# Minibinder variants against a Streptococcus suis response regulator

The target is a response regulator transcription factor from Streptococcus suis.

Target sequence: MTRILIAEDDVEIAYLERDYLEMQGYQVDLVHDGGLVEDQLKKEDYVLLMLDVMLPNKTGYDLCRDLRDKVDFPILMVTSKQETMDVVRGLGLGADDYISKPFDPMELVARVKAHLARYQRFQKDNDQQLGI

Starting binder: NKIEETKKLIKFFKRMIVMAAKKIAELEIELAKNKGDKEKSEKIRAKIYRVEKLLKVFIKELKESEEELKRLENQ

In silico complex, binder last:
Amino acid sequence: MTRILIAEDDVEIAYLERDYLEMQGYQVDLVHDGGLVEDQLKKEDYVLLMLDVMLPNKTGYDLCRDLRDKVDFPILMVTSKQETMDVVRGLGLGADDYISKPFDPMELVARVKAHLARYQRFQKDNDQQLGI
Amino acid sequence: NKIEETKKLIKFFKRMIVMAAKKIAELEIELAKNKGDKEKSEKIRAKIYRVEKLLKVFIKELKESEEELKRLENQ
């Protein structure tokens, strides 16, 4: 099961993103408030978090900082501001992938596939090392 | 069958284009209402840009699906 969490405060934009990704074969959950992200992450197993920087109640910056060492899937920071992505990189916040200034749904799908391929390869290497 | 599946994709992307275009129009109206608020204007512009990127993807997907349907109907 490939499940994605989208944190986007604009409901209509979130629906466009969800509908596209669901057509690609993903399961998609939505949260519209940054304060709800961490609780939602406890409810399901996710392979990717798409995170708008400008969320109400808890920013994408704060979420990325708080989550970077707690999750093993990519956190994609979505913003239209290049300065914001430079700050994220400069602070070393640990997001595996950054979507730079424009969100690109095709890039999102490609990054999820790359993450799953790395995860699958990591599990195969561990099995060989342990003699499984 | 494959022709019917392609027709469903065409219908889906046509609907997505209409919804994205409508959202952009609504955001442009909201932007005009908030001209004096720099923070709100910046957020609204970011949303317009995100939906414009989605719209470009949907138009590309529609074109590709229409070309595929033409190919299938020529078999």

All structures and binding outcomes here are computed predictions, not laboratory measurements.

## R15L/A20V

What happens when two peripheral side chains become more hydrophobic?

On the binder's first helix, R15 grazes target D19 and A20 grazes target L16. R15L/A20V scores far below the starting design, which remains the parent. No reliable pose emerges, and such faint original contacts do little to explain why.

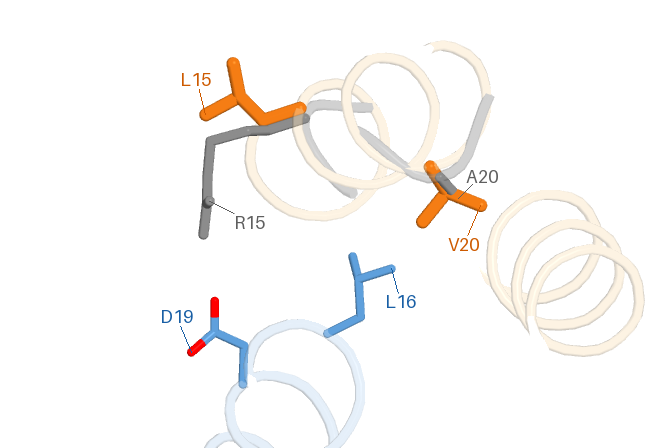
R15L and A20V overlaid on the parent's pose near target L16 and D19, with old side chains gray, new ones orange and target residues blue. Here and below, any dashes link polar atoms that lie close in one sampled model; the text goes by what most predictions agree on, which may be fewer bonds.

## A20S/K47R

How does the binder respond to two conservative mutations?

Binder A20 lies near target L16, while K47, on the second helix, forms salt bridges with target D9 and D10 and lies against I13. Predicted affinity decreases sharply with A20S/K47R, and the binding mode becomes uncertain. Arginine keeps the charge, so its shape or the added serine hydroxyl may be responsible.

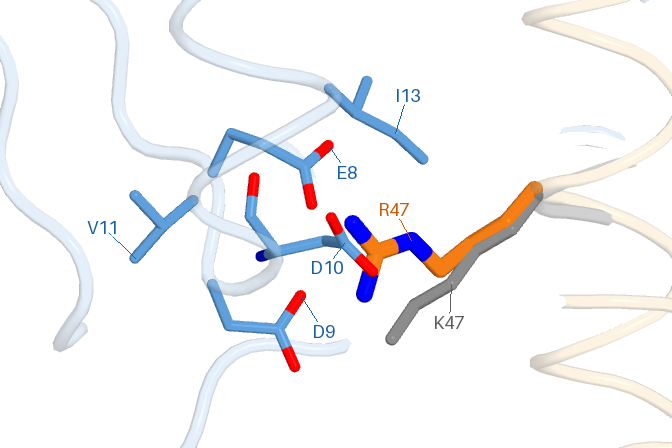
K47R overlaid on the parent's pose near target D9, D10 and I13.

## M19R/K23Y

What follows from shifting a positive charge along the first helix?

Binder M19 rests on target L16, and K23 pairs with target D10 and E12. M19R/K23Y is a better predicted binder and becomes the parent. R19 keeps the L16 contact and adds a salt bridge to target D19. Y23 lies against target D10 and E12, hydrogen bonding to D10.

Elsewhere, binder E61 gains a hydrogen bond to target Y20, and binder E26 no longer sits near the like charge of target E12, though binder K43 loses its bridge to target D9. Both new side chains combine a packing surface with a polar tip, which plausibly suits this mixed acidic and hydrophobic patch.

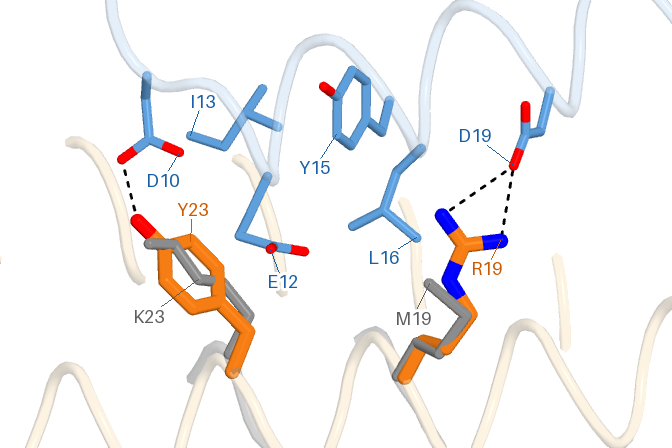
M19R and K23Y with target D10, E12, L16 and D19.

## F12N/F58L

Can smaller side chains stand in for two phenylalanines?

Binder F12 covers target D19 and M23, and F58 meets target Y20. F12N/F58L is predicted to destabilize the complex. N12 retains only M23, and although L58 still reaches target Y20, binder F13 no longer does. A new salt bridge from binder R15 to target D19 apparently cannot offset the thinner packing.

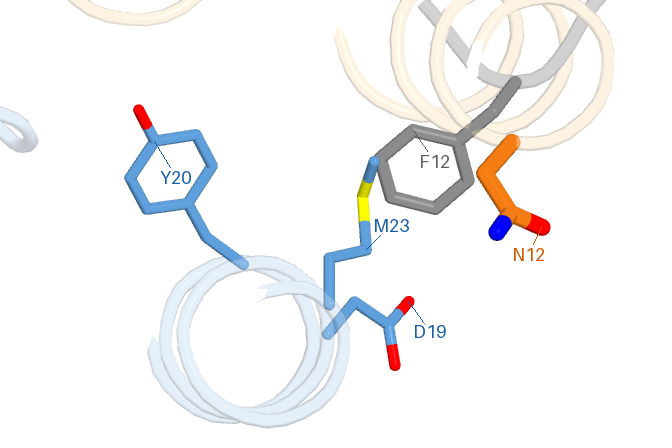
F12N beside target D19, Y20 and M23.

## F13A/R19E

What comes of trimming a ring and reversing a charge?

Binder F13 contacts target Y20 and M23, while R19 touches target L16 and pairs with D19. F13A/R19E brings a large predicted loss, with no dependable pose. Alanine removes hydrophobic surface, and glutamate would face an acidic residue, so either could contribute.

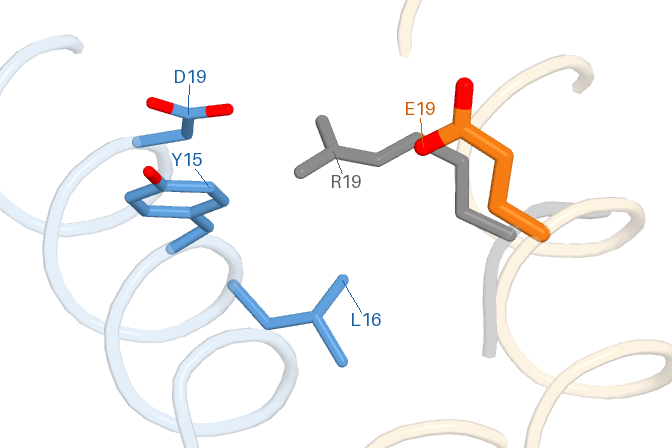
R19E overlaid on the parent's pose near target Y15, L16 and D19.

## R19Y/V57N

How do tyrosine and asparagine fare on opposite helices?

Binder R19 bridges to target D19, and V57 nestles against target Y20 and P105. R19Y/V57N is a much poorer predicted binder, and its placement is unresolved. Tyrosine cannot form the salt bridge, and asparagine may fit poorly where a branched side chain sat.

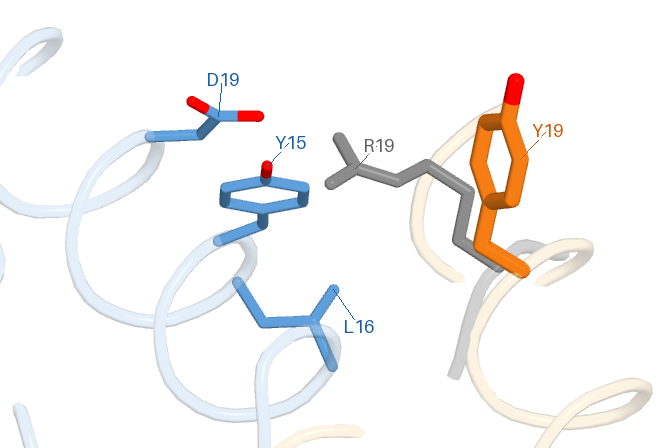
R19Y overlaid on the parent's pose near target Y15, L16 and D19.

## R19F/R50I

What if two interface arginines turn hydrophobic?

Binder R19 pairs with target D19, while R50 engages target E8, E17 and D52 and touches I13. Predicted affinity decreases steeply for R19F/R50I, which finds no convincing pose. Neither replacement can make salt bridges, but the effects of charge and shape cannot be separated here.

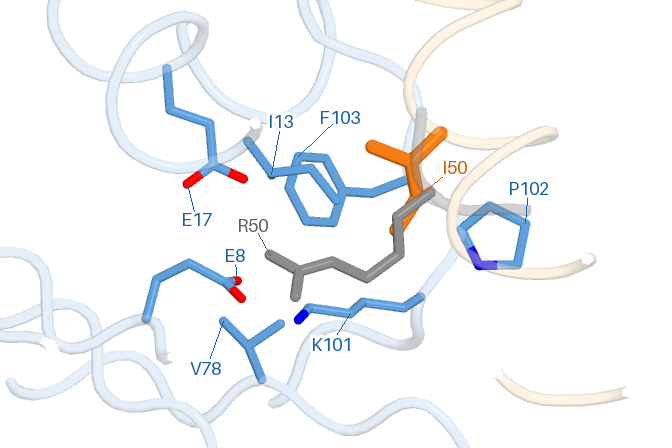
R50I with target E8, I13, E17 and P102.

## Y23W/E61F

Can large rings replace two hydrogen-bonding residues?

Binder Y23 bonds to target D10, and E61 to target Y20. Y23W/E61F scores far below the parent, without a trustworthy pose. Phenylalanine cannot accept the bond from target Y20, and tryptophan is bulkier than tyrosine, with its donor elsewhere. Either mismatch could matter.

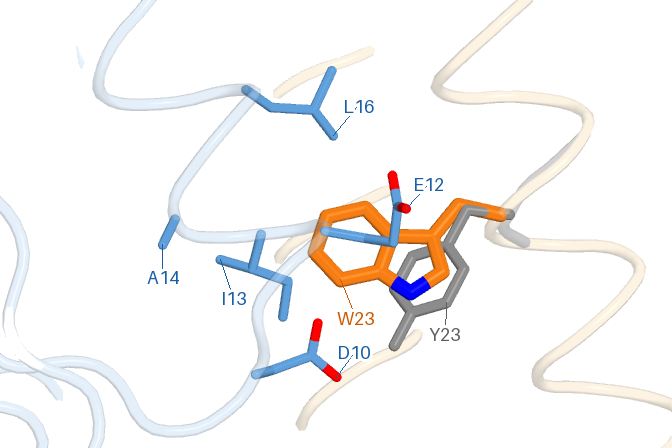
Y23W overlaid on the parent's pose near target D10, E12 and I13.

## Y23D/R50E

What does added negative charge do at the interface?

Binder Y23 lies on target D10 and E12, and R50 pairs with target E8, E17 and D52. Y23D/R50E is predicted to destabilize the complex severely, leaving no clear binding mode. Both new carboxylates would face acidic residues, making repulsion a likely cause.

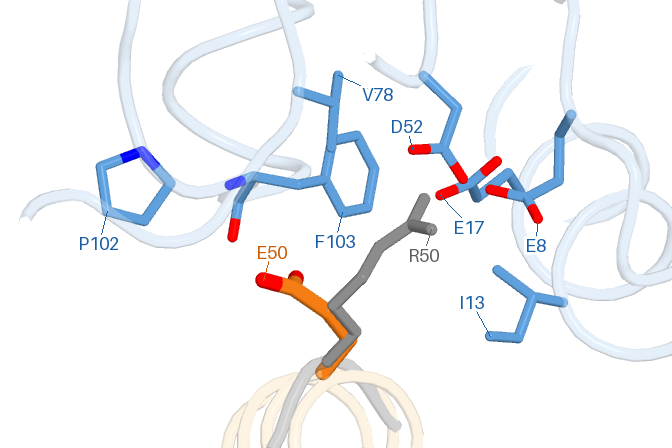
R50E overlaid on the parent's pose near target E8, E17 and D52.

## K53S/L54M

What happens when one side chain shortens and its neighbor lengthens?

On the second helix, K53 only brushes target P102 and F103, while L54 contacts target L16, E17, F103 and P105. K53S/L54M yields a predicted gain and is carried forward. S53 settles against target P102, as does binder R50, and M54 keeps the leucine's partners except P105. A small residue beside a flexible one may let the helix fit the target's loop more closely.

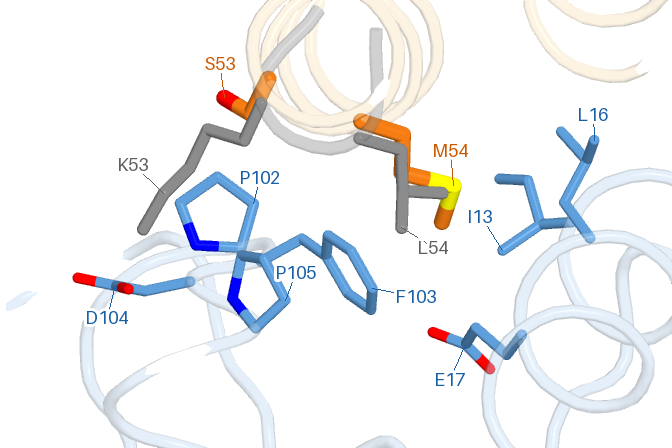
K53S and L54M with target L16, E17, P102, F103 and P105.

## F12M/S53D

How do a flexible chain and a short acid compare with the parent's residues?

Binder F12 spans target D19 and M23, and S53 touches target P102. F12M/S53D causes a large predicted loss. M12 keeps only M23, and D53 moves to target F103. Binder F13 and M16 pick up target M23, but binder L9 loses it and R50 leaves target P102. The missing ring may loosen the packing, or the aspartate may be unwelcome near target D104.

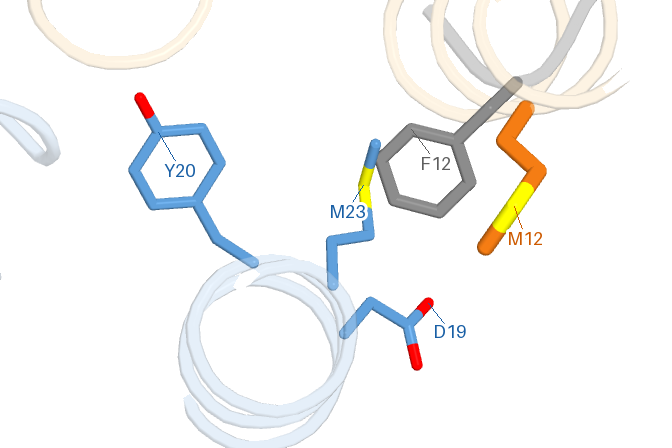
F12M beside target D19, Y20 and M23.

## F13V/R50I

Do beta-branched side chains suit positions 13 and 50?

Binder F13 rests on target Y20, while R50 reaches target E8, E17, D52, I13 and P102. F13V/R50I is a far poorer predicted binder. The pose shifts: V13 has no stable partner, I50 touches only target K101, and binder M54 loses target E17 and F103. Both replacements may be too short to fill the vacated space.

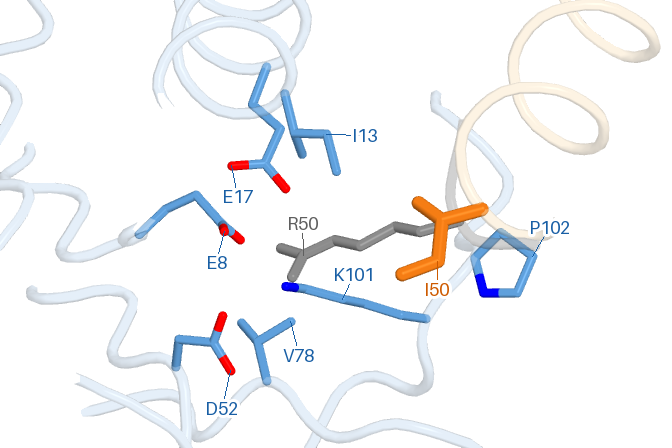
R50I with target E8, I13, E17, D52 and K101.

## R50M/V57T

What results from removing a charge and adding a hydroxyl?

Binder R50 holds its salt bridges to target E8, E17 and D52, and V57 now lies against target F103 and P105. With R50M/V57T, predicted affinity increases greatly, making this the new parent. M50 packs against target I13, K101, P102 and F103. T57 hydrogen bonds to target D104 and contacts P105 and M106. Binder S53 also bonds to the backbone of target F103, while binder M54 trades target F103 for P105.

The arginine's salt bridges are thus dispensable in this setting. Unbranched methionine may follow the loop better than isoleucine, and threonine adds a donor while keeping valine's shape, though neither mutation is tested alone.

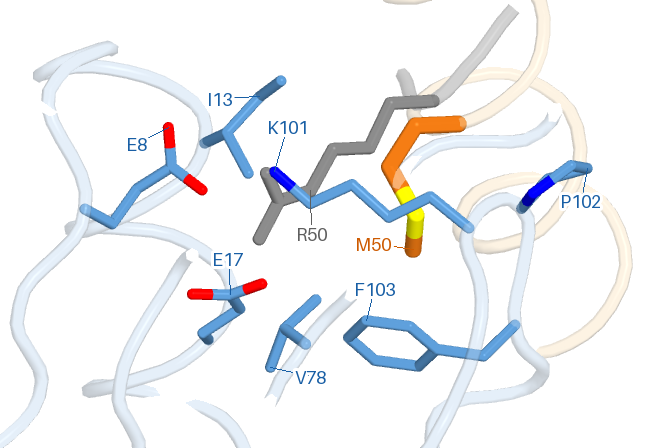
R50M with target I13, K101, P102 and F103.

## K60R/E73L

Do mutations toward the end of the second helix matter?

Neither K60 nor E73 of the binder has a lasting target contact. K60R/E73L scores about level with the parent, which is kept. R60 forms a salt bridge with target D104, while L73 stays clear of the target. An exposed ion pair may add little because water competes for both charges.

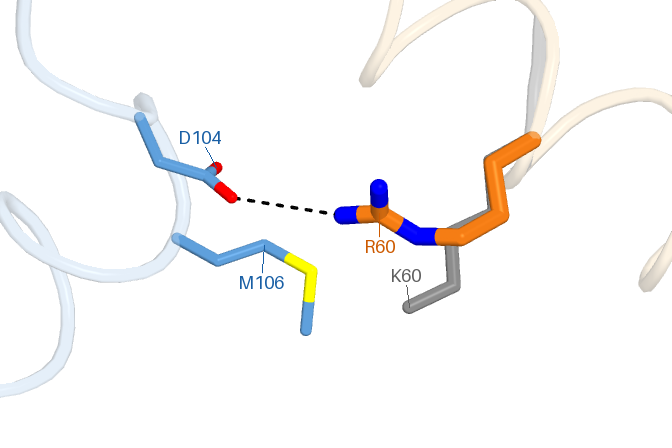
K60R near target D104 and M106.

## E39K/E67A

What is the effect of replacing two glutamates outside the interface?

Binder E39 and E67, both on the second helix, make no consistent contact with the target. Predicted affinity is essentially unchanged by E39K/E67A, and the parent stays. Neither new residue engages the target, suggesting that charge at these distant sites matters little.

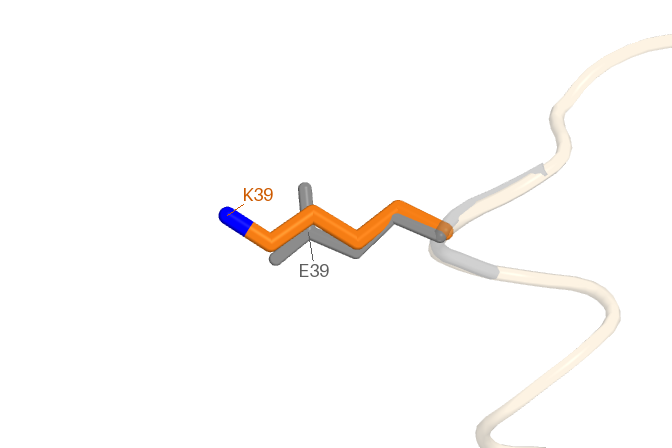
E39K, with no target residue close enough to draw.

## F12H/V51M

How does a polar ring fare alongside a longer hydrophobic chain?

Binder F12 lies across target D19 and M23, and V51 touches target I13. F12H/V51M is predicted to destabilize the complex markedly. M51 reaches target L16 as well as I13, but H12 retains only target M23, which binder L9 loses and binder M16 gains. Asparagine, methionine and histidine at position 12 all lose target D19, hinting that phenylalanine fits best, although each comes with a second mutation.

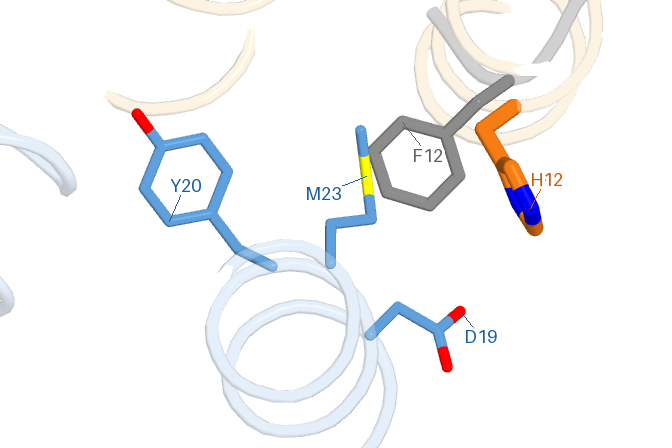
F12H beside target D19, Y20 and M23.

## Y49A/E61D

What happens when two contacting side chains are shortened?

Binder Y49 touches target P102, and E61 both leans on and hydrogen bonds to target Y20. Y49A/E61D gives no clear predicted gain or loss and is not adopted. A49 still meets P102, and D61 keeps the hydrogen bond without the packing. The extra bulk appears to contribute little.

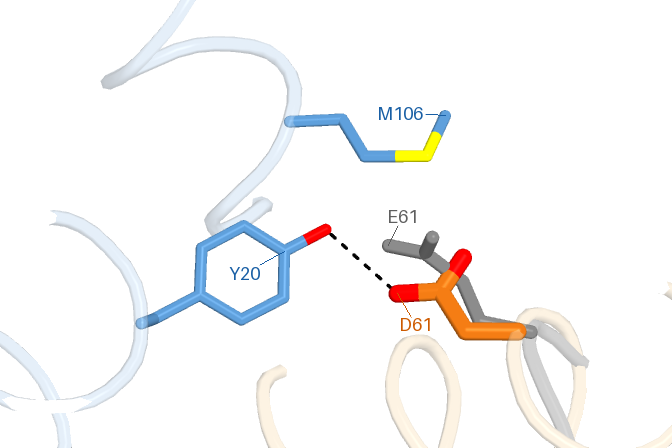
E61D near target Y20 and M106.

## Y23H/K47V

Can shorter residues serve around target D10?

Binder Y23 hydrogen bonds to target D10 and lies against E12, while K47 forms a salt bridge with target D10 and touches I13. Y23H/K47V scores far below the parent, and no credible pose is found. Valine lacks the charge and histidine lacks tyrosine's reach, so target D10 may be left without a partner.

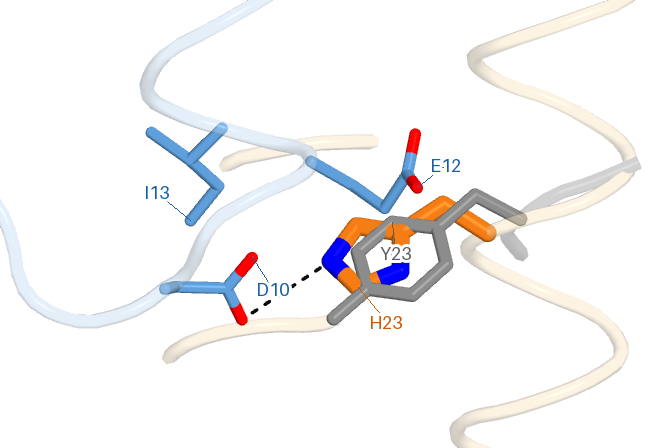
Y23H overlaid on the parent's pose near target D10, E12 and I13.

## M50R/F58V

What if arginine returns to position 50 while position 58 shrinks?

Binder M50 contacts target I13, K101, P102 and F103, and F58 rests on target Y20. Predicted affinity decreases heavily with M50R/F58V. R50 regains its salt bridges to target E8, E17 and D52 but lacks methionine's packing. V58 falls out of contact, and binder F13 also loses target Y20. The restored ion pairs seem unable to compensate for packing lost at both sites.

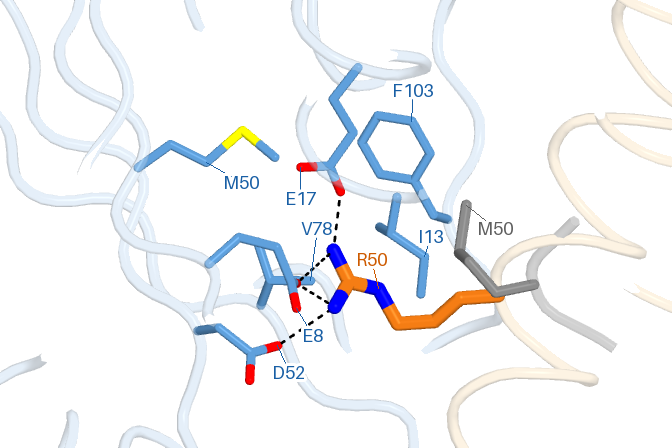
Binder M50R with target E8, I13, E17, D52 and F103.

## The best design

The best design carries M19R/K23Y/R50M/K53S/L54M/V57T. It scores far above the start, and its interface is predicted with confidence.

Final sequence: NKIEETKKLIKFFKRMIVRAAKYIAELEIELAKNKGDKEKSEKIRAKIYMVESMLKTFIKELKESEEELKRLENQ

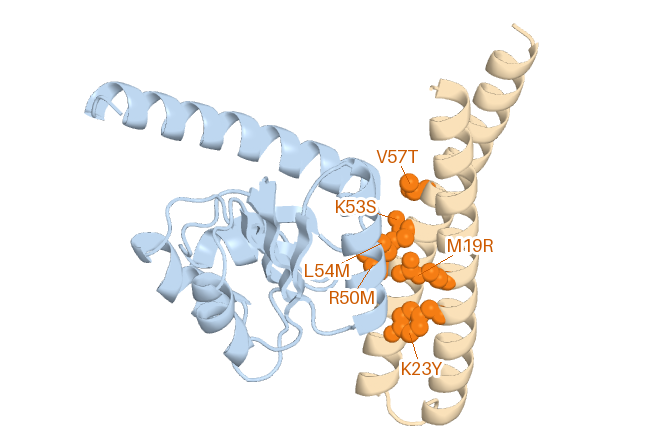
The final complex, with the target pale blue, the binder pale orange and side chains that differ from the start as orange spheres.

## What this target wants

Because the mutations come in pairs, preferences at single positions are inferences.

On the target's helical face, the predictions favor broad hydrophobic cover. Binder L9, F12, F13, M16 and F58 together cover target L16, D19, Y20 and M23, while binder V51 meets target I13. Every variant replacing one of these phenylalanines is a poorer predicted binder.

At the acidic rim, they favor long side chains with a positive or hydrogen-donating tip: binder R19 for target D19, and binder Y23 and K47 for target D10.

Along the target's stretch from K101 to M106, they favor flexible methionines at binder positions 50 and 54, with small hydroxyl residues at 53 and 57 bonding to the backbone of target F103 and to D104. Binder positions 39, 49, 60, 67 and 73 tolerate the mutations tried, and 61 accepts either acid.

The predictions argue against acids at binder positions 19, 23, 50 and 53, isoleucine at 50, enlarging A20, and giving up close packing for salt bridges.